Student: A nanobody covers a patch of strands, loops and helix on a bacterial MoaD/ThiS family protein.

The target is METIMTRILYFGRVGERLGPDGRLELPVGGLAVREIRRRLAARDEVAADALLRPDVRASVDLVVVGEDALARPDQEIAFFSLFSGG

The starting nanobody is QVQLQESGGGLVQAGGSLRLSCAVSGSLSNINLMDWYRQAPGKQRELVASLPKVGGAIYADSVKGRFTITRDNAKNTVYLQMNSLKPEDTAVYYCHALKLVGDGVERILYYWGQGTQVTVSS

Predicted complex (target, then binder):
């Protein structure tokens, strides 16, 4: 399967913890947001804590989406939280 | 639709203070995150402070205890108070806003200011 190194944007608390973006190889046909989150979170405990909290939402091409939404390398993909957390 | 204009940058001696302002052309009360970022020459842009609409401010470790982000909804302005400045705080500082919109399908919008230079001399 052909893959493309894809920039994933981070905002809010996610950005504070992980910086402005992450990189992940995505299949040309895309992955579900759930799987993208899982792969980014698997990098270390900081990433897991930043991305797996229930208040972390995703967007694809500026549309807020759920976990089953497909995201492709040619789209803008972001994870963000609008809360400061505990 | 939303425009951000930073001001208050300049040259300051180490140990000094500056207050940056970010004027928001729309209603600040409708903005979900108001953030300050900075970018030093040759470095990646980094988050300095983030002020969610709900909850307390979030700070990068490098500025915690020295910088304070606040908002004034009546004036549609966000401030960054920078105390105990160090030469490593030298950067262009950018205001950033993230807004949720939608009457069904939610969307995000982000806006960047043009930046204001802060130079801290030793």
């Amino acid at each position: 399967m052909e893959t493309i190194m894809t920039r994933i944007l981070y905002f809010g608390r996610v950005g504070e913890r992980l910086g402005p973006d992450g990189r992940l190889e995505l299949p040309v046909g895309g992955l579900a947001v759930r799987e993208i989150r899982r792969r980014l979170a698997a990098r270390d405990e900081v990433a897991a804590d930043a991305l797996l909290r229930p208040d972390v939402r995703a967007s694809v091409d500026l549309v807020v989406v759920g976990e089953d939404a497909l995201a492709r390398p040619d789209q803008e993909i972001a994870f963000f939280s609008l809360f400061s957390g505990g | 639709q939303v425009q951000l204009q930073e001001s208050g940058g300049g040259l300051v001696q180490a140990g000094g203070s500056l207050r940056l302002s970010c004027a928001v052309s729309g209603s600040l009360s409708n903005i979900n995150l108001m953030d300050w970022y900075r970018q030093a020459p040759g470095k990646q842009r980094e988050l300095v402070a983030s002020l969610p609409k709900v909850g307390g401010a979030i700070y990068a470790d490098s500025v915690k205890g020295r910088f304070t982000i606040t908002r004034d909804n009546a004036k549609n302005t966000v401030y960054l108070q920078m105390n105990s400045l160090k030469p490593e705080d030298t950067a262009v500082y950018y205001c950033h806003a993230l807004k949720l919109v939608g009457d069904g399908v939610e969307r995000i919008l982000y806006y960047w200011g043009q930046g204001t230079q802060v130079t801290v001399s030793s």

What does that surface offer?

Tutor: The target presents greasy side chains, including Phe11, Leu62, Phe80 and Leu82, bordered by charged Arg13, Glu16, Arg57 and Glu76. Structures and outcomes here all come from computation, not from an assay. Numbering runs sequentially along each chain, without an antibody scheme, and every substitution is in the nanobody.

Student: If Leu33Lys+Asp35Gly+Gly56Trp were built, would it beat the starting design?

Tutor: Probably not; it is predicted to fall far short, with no reliable pose. Leu33 in CDR1 originally rests on target Phe11 and Leu82, Asp35 grazes target Gly12, and the Gly56 backbone in CDR2 hydrogen-bonds to target Ser84. Charge against a greasy patch or added bulk could hurt, but their effects can't be separated.

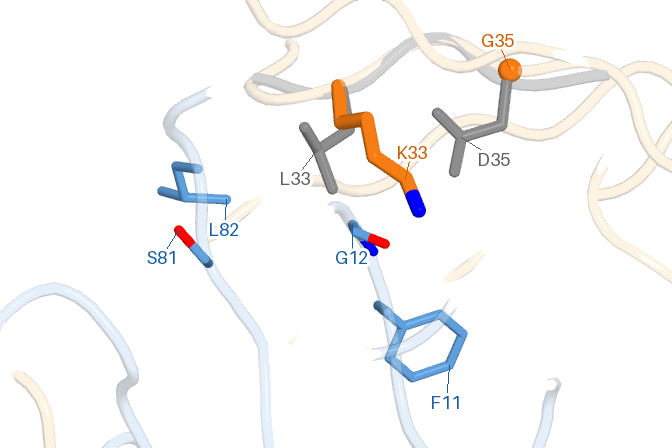
Leu33Lys and Asp35Gly are laid onto the earlier pose near target Phe11 and Leu82, with old side chains gray, new ones orange and target residues blue. Throughout, dashed lines are the polar contacts of just the one model drawn; the description keeps to bonds found in a majority of the models.

Student: Tell me whether Ile58Thr+Tyr110Asp gains or loses affinity.

Tutor: It loses a great deal of predicted affinity, and its placement is uncertain. Ile58 in CDR2 lies against target Arg13, Glu16 and Ser84. Tyr110 in CDR3 covers target Phe11 and Leu62 and hydrogen-bonds to target Glu76. Aspartate would remove the ring and might repel that glutamate.

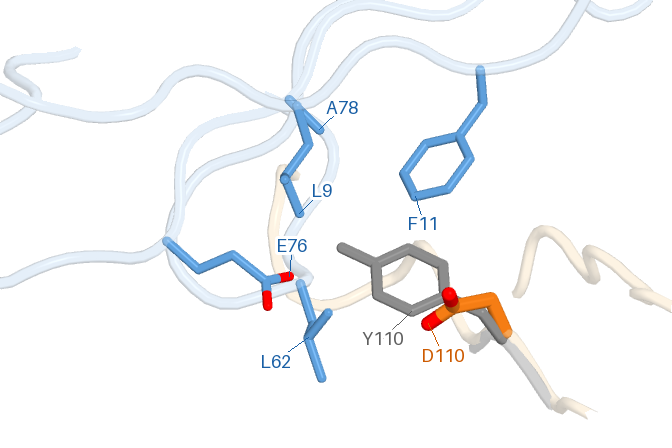
Tyr110Asp is laid onto the earlier pose beside target Phe11, Leu62 and Glu76.

Student: Determine whether binding rises after Gly56Pro+Ile58Tyr.

Tutor: No, predicted binding stays about flat. Pro56 gives up the hydrogen bond to target Ser84, and Tyr58 keeps only target Glu16. Binder Leu33 and Pro52 lose hydrophobic contacts too, so the contacts don't explain the tie. The starting design remains the current lead.

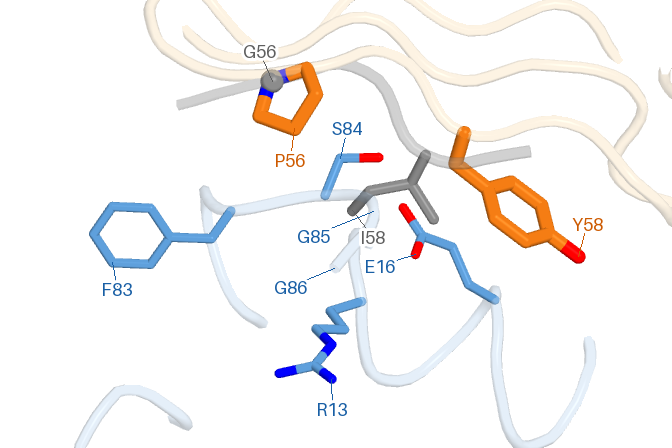
Ile58Tyr and Gly56Pro are shown near target Arg13, Glu16 and Ser84.

Student: Would Ser50Ala+Tyr110Ser outdo the current lead?

Tutor: Probably not; it is expected to be much weaker, with no dependable pose. Ser50 in CDR2 only brushes target Gly12, so I suspect position 110. Serine is too short to replace a ring that spans target Phe11 and Glu76.

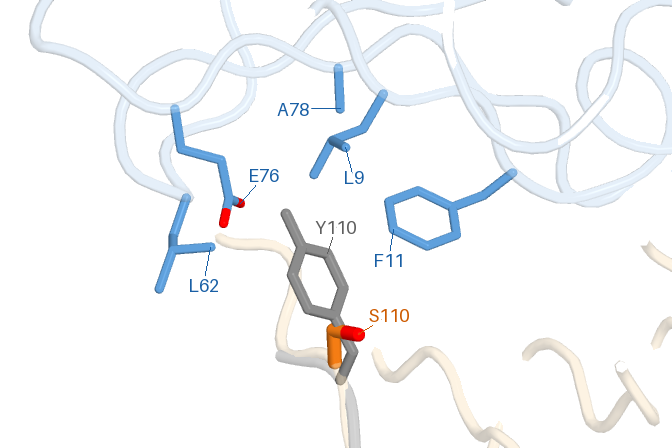
Tyr110Ser is shown with target Phe11, Leu62 and Glu76.

Student: Does Gly56Pro+Ile58Tyr+Leu98Phe gain or lose affinity?

Tutor: It gains greatly in predicted affinity and becomes the current lead. Leu98 in CDR3 reaches only target Phe11, whereas Phe98 also meets target Phe80 and Leu82. Pro56 has no lasting contact, and Tyr58 stays on target Glu16. Those two substitutions alone give a tie, so the gain traces to Phe98, whose broad ring probably fills the hydrophobic patch better.

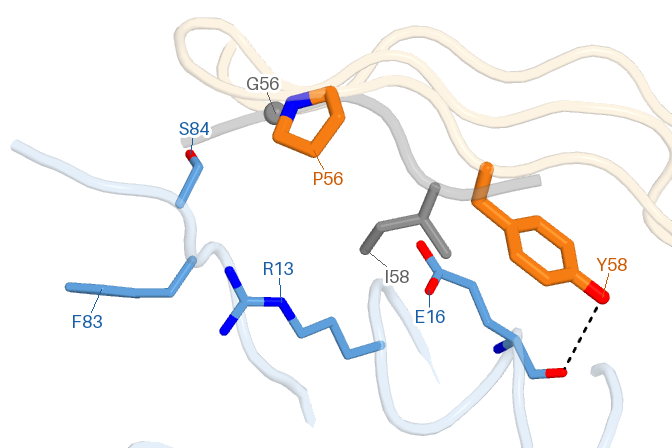
Ile58Tyr and Gly56Pro are shown with target Arg13, Glu16, Phe83 and Ser84.

Student: Does binding rise after Tyr58Phe+Arg107Lys?

Tutor: No, computed binding is about level, so the current lead stays. Phe58 keeps target Glu16 and adds target Gly85, suggesting the tyrosine hydroxyl matters little. In CDR3, Lys107 retains the positive charge and leans on target Val63, which arginine only skims in this lead.

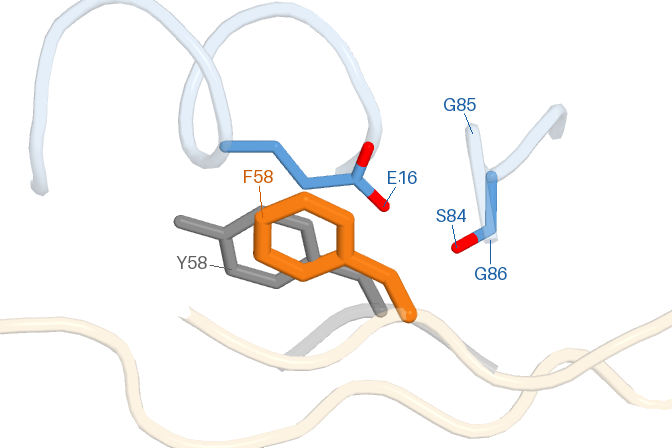
Tyr58Phe is shown near target Glu16, Ser84 and Gly85.

Student: Assuming Tyr58Arg+Phe98Val were made, would it beat the current lead?

Tutor: Probably not; it is predicted to trail badly, in a different pose. Val98 touches only target Phe80, losing Phe11 and Leu82. Arg58 leaves target Glu16 and lands near the like-charged target Arg57. Shrinking the central ring may be what lets the binder move.

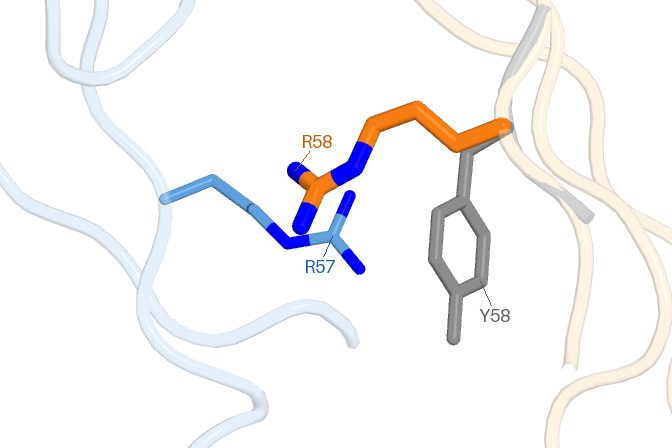
Tyr58Arg is shown near target Arg57, with the old binder laid onto the new pose.

Student: Tell me which way affinity goes with Leu33Thr+Tyr58His+Phe98Tyr.

Tutor: Predicted affinity drops sharply, and the pose shifts. Thr33 loses leucine's faint contacts, His58 moves from target Glu16 to Arg13, and Tyr98 trades target Phe80 and Leu82 for Gly12. Binder Glu106 also loses its salt bridge to target Arg57. A hydroxyl may fit poorly in the greasy center, though it isn't tested alone.

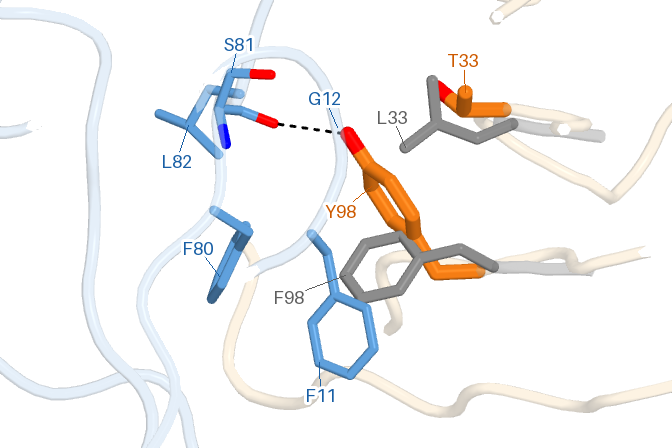
Phe98Tyr and Leu33Thr are shown with target Phe11, Gly12, Phe80 and Leu82.

Student: Determine whether binding rises after Tyr58Ile+Leu109Ala.

Tutor: Yes, predicted binding rises, and this becomes the current lead. The restored Ile58 adds target Arg13 and Ser84 to Glu16, while position 109 in CDR3 has no persistent contact either way. Framework Gln44 gains target Pro20, though binder Asp61 nears the like-charged target Glu16. Isoleucine's fit is a plausible cause, but Ala109 could act indirectly.

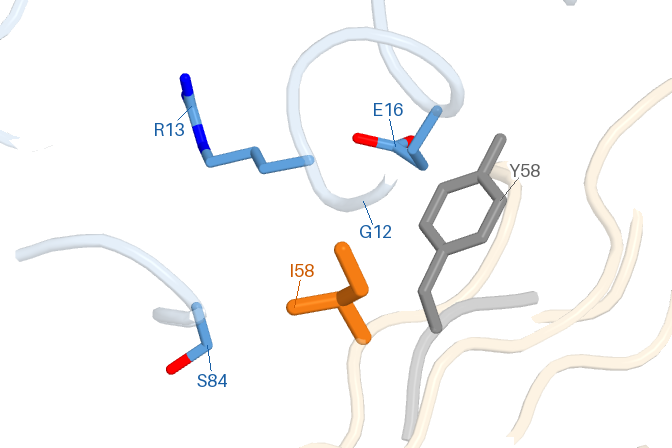
Tyr58Ile is shown among target Arg13, Glu16 and Ser84.

Student: Would Leu33Gly+Ile108Leu bind better than the current lead?

Tutor: Probably not; the prediction is far weaker. Gly33 loses target Leu82. In CDR3, Leu108 keeps isoleucine's backbone hydrogen bond to target Leu62 and its contacts with target Ser59 and Phe80, but its side chain exchanges Leu62 for Phe11. Binder Ile58 also loses target Arg13. Either lost CDR1 support or the altered branching could be responsible.

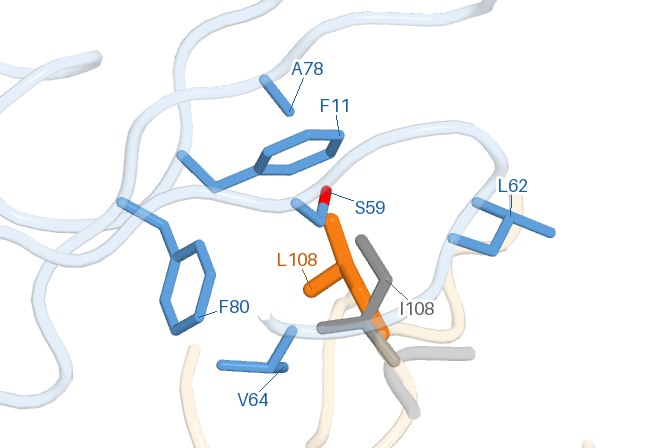
Ile108Leu is shown with target Phe11, Ser59, Leu62 and Phe80.

Student: Does His96Tyr+Glu106Tyr+Ile108Leu gain or lose affinity?

Tutor: It loses heavily in the prediction, with no trustworthy pose. In the current lead's CDR3, His96 touches target Phe11, Glu106 forms the salt bridge to target Arg57, and Ile108 nestles against target Leu62 and Phe80. Tyrosine cannot supply that charge pairing, but any of these changes might contribute.

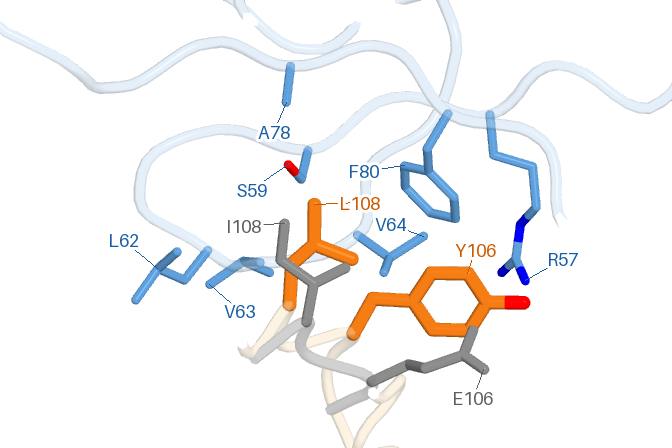
Glu106Tyr and Ile108Leu are laid onto the earlier pose near target Arg57, Leu62, Val64 and Phe80.

Student: Does binding go up with Ile58Thr+Phe98Leu+Glu106Leu?

Tutor: No, computed binding falls steeply, and the placement is unresolved. The variant makes position 58 smaller and more polar, removes the ring on target Phe11, Phe80 and Leu82, and takes away the charge facing target Arg57. The starting design has a pose with Leu98, so that substitution alone seems unlikely to explain everything.

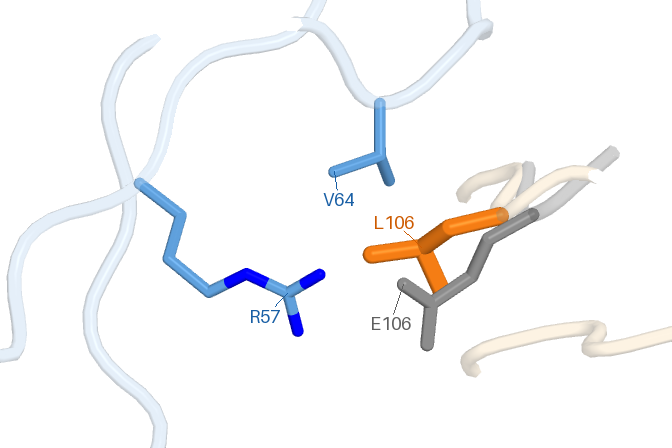
Glu106Leu is laid onto the earlier pose beside target Arg57 and Val64.

Student: If Leu33Tyr+Ile58Gln+Glu106Tyr were built, would it overtake the current lead?

Tutor: Probably not; it is predicted to fall far behind. Tyr33 swaps target Leu82 for Gly12 and hydrogen-bonds to the backbone of target Ser81 and Phe83. Gln58 keeps only target Glu16. Tyr106 preserves the backbone bond to target Val64 but not the salt bridge, and binder Phe98 loses target Leu82. The new hydrogen bonds apparently don't repay those losses.

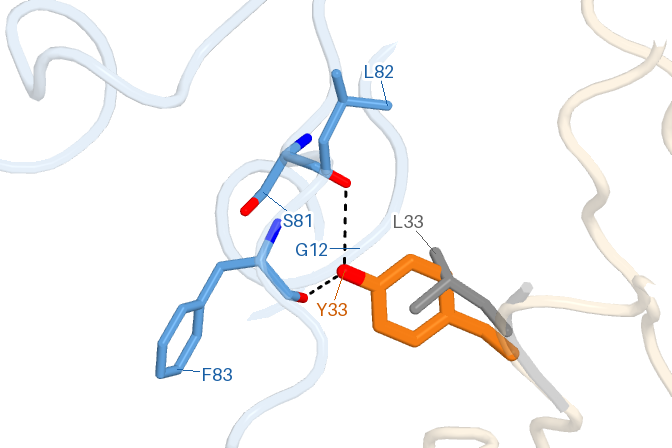
Leu33Tyr is shown with target Gly12, Ser81, Leu82 and Phe83.

Student: Tell me whether Val54Glu+Tyr59Met gains or loses affinity.

Tutor: It gains predicted affinity, and both CDR2 substitutions pass into the current lead. Position 54 makes no stable contact as valine or glutamate, and position 59 just grazes target Glu16 before and after. The contacts don't explain this improvement.

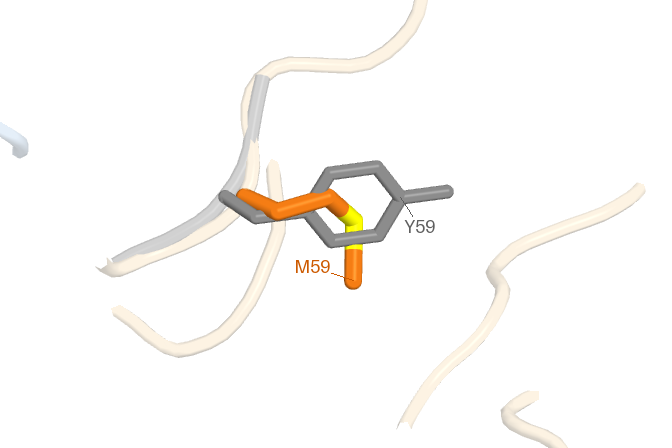
Tyr59Met is shown with no target residue close enough to draw.

Student: Determine whether binding rises after Ile58Asn+Phe98Leu+Tyr110His.

Tutor: No, predicted binding falls a long way. Asn58 loses target Ser84, and Leu98 retains target Phe11 without Phe80 or Leu82. His110 still touches target Phe11 and hydrogen-bonds to target Glu76, though with a smaller ring. Undoing the earlier gain at position 98 probably accounts for part of the drop.

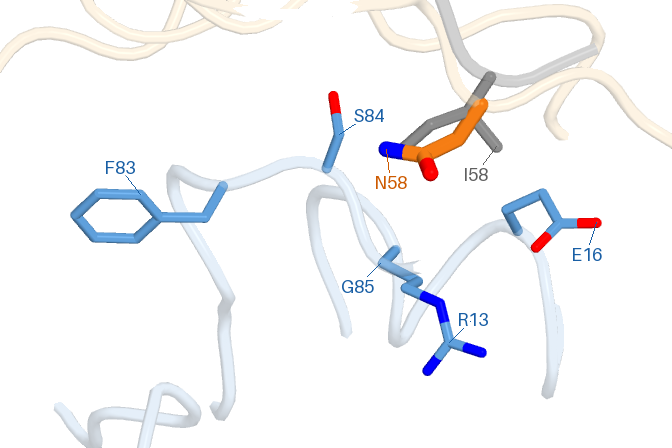
Ile58Asn is shown near target Arg13, Glu16 and Ser84.

Student: Would Arg107Pro+Tyr110His beat the current lead?

Tutor: Probably not; it is modelled as much weaker. Arg107 lies along target Leu62 and Val63, which proline hardly reaches, and binder Ile108 loses target Phe80. His110 again keeps target Phe11 and the bond to Glu76. Proline may distort the stretch that pairs with the target's backbone, but histidine could share the blame.

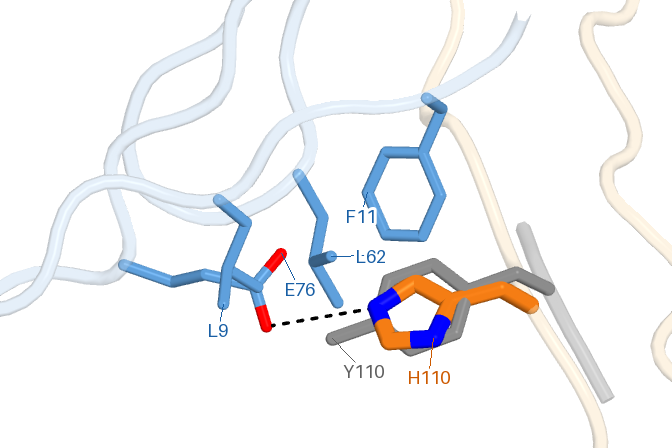
Tyr110His is shown with target Phe11, Leu62 and Glu76.

Student: Does affinity grow or shrink with Arg107Asn+Ile108Tyr?

Tutor: Predicted affinity shrinks greatly, and no convincing pose emerges. Asparagine is shorter than the arginine running along target Leu62 and Val63. Tyrosine may be too large for isoleucine's niche among target Ser59, Leu62 and Phe80.

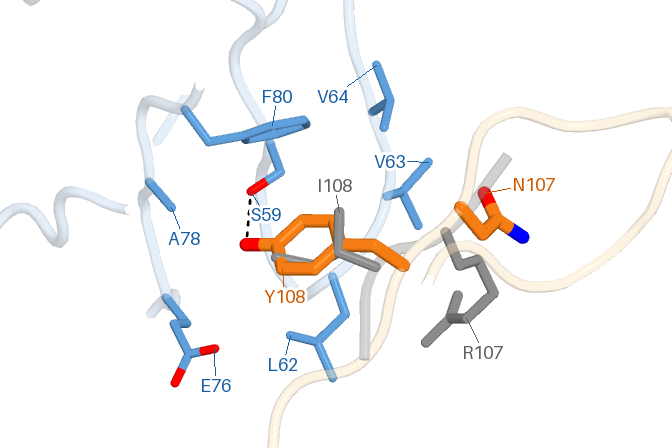
Ile108Tyr and Arg107Asn are shown near target Ser59, Leu62, Val63 and Phe80.

Student: Does binding rise after Asn32Phe+Ile108Ala?

Tutor: No, computed binding falls markedly. Phe32 in CDR1 touches target Leu82 just as asparagine does. Ala108 keeps the backbone bond to target Leu62 but loses all of isoleucine's side-chain contacts, and binder Arg107 leaves target Val63. Binder Leu33, Pro52 and Pro56 gain contacts, yet these apparently cannot offset the emptied niche.

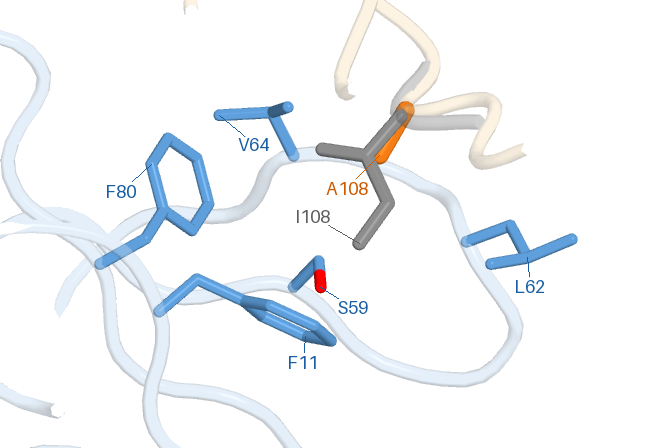
Ile108Ala is shown with target Ser59, Leu62 and Phe80.

Student: Assuming His96Phe+Arg107Met were built, would it beat the current lead?

Tutor: Probably not; they are predicted to be about even, so neither substitution is kept. Phe96 rests on target Phe11 as histidine does, and Met107 preserves arginine's contacts with target Leu62 and Val63. A long side chain seems to matter more than charge at 107.

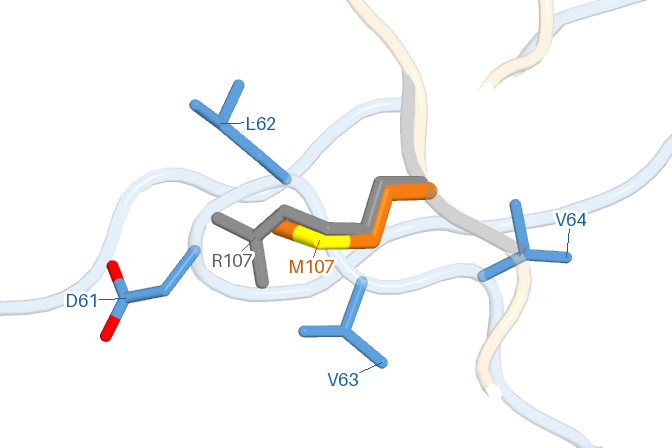
Arg107Met is shown beside target Leu62 and Val63.

Student: Which design comes out best overall?

Tutor: The one carrying Val54Glu+Gly56Pro+Tyr59Met+Leu98Phe+Leu109Ala, with Ile58 restored. It is predicted to bind far better than the start, with a confidently modelled interface.

Its sequence is QVQLQESGGGLVQAGGSLRLSCAVSGSLSNINLMDWYRQAPGKQRELVASLPKEGPAIMADSVKGRFTITRDNAKNTVYLQMNSLKPEDTAVYYCHAFKLVGDGVERIAYYWGQGTQVTVSS

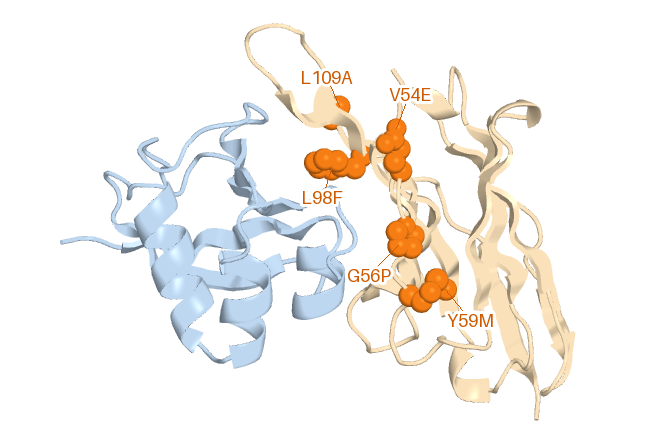
The final complex shows the target in pale blue and the binder in pale orange, with side chains that differ from the start as orange spheres.

Student: What does this target want from a binder?

Tutor: The predictions favor a hydrophobic CDR3 core. The clearest evidence is for phenylalanine at 98, spanning target Phe11, Phe80 and Leu82, with binder Leu100 alongside. They also favor Ile108 against target Leu62 and Phe80, Tyr110 reaching target Phe11 and Glu76, and Glu106 paired with target Arg57. The backbones of 106 and 108 bond to target Val64 and Leu62.

Around that core, the best design keeps Leu33 on target Leu82 and Ile58 by target Arg13, Glu16 and Ser84. Position 58 appears to tolerate tyrosine or phenylalanine, 96 takes histidine or phenylalanine, and 107 accepts long side chains such as lysine or methionine.

The predictions disfavor smaller or more polar residues at 98, smaller ones at 110, proline or asparagine at 107, polar replacements at 58, and replacing Leu33, Glu106 or Ile108. Those warnings all come from combined substitutions, so each is an inference about its position.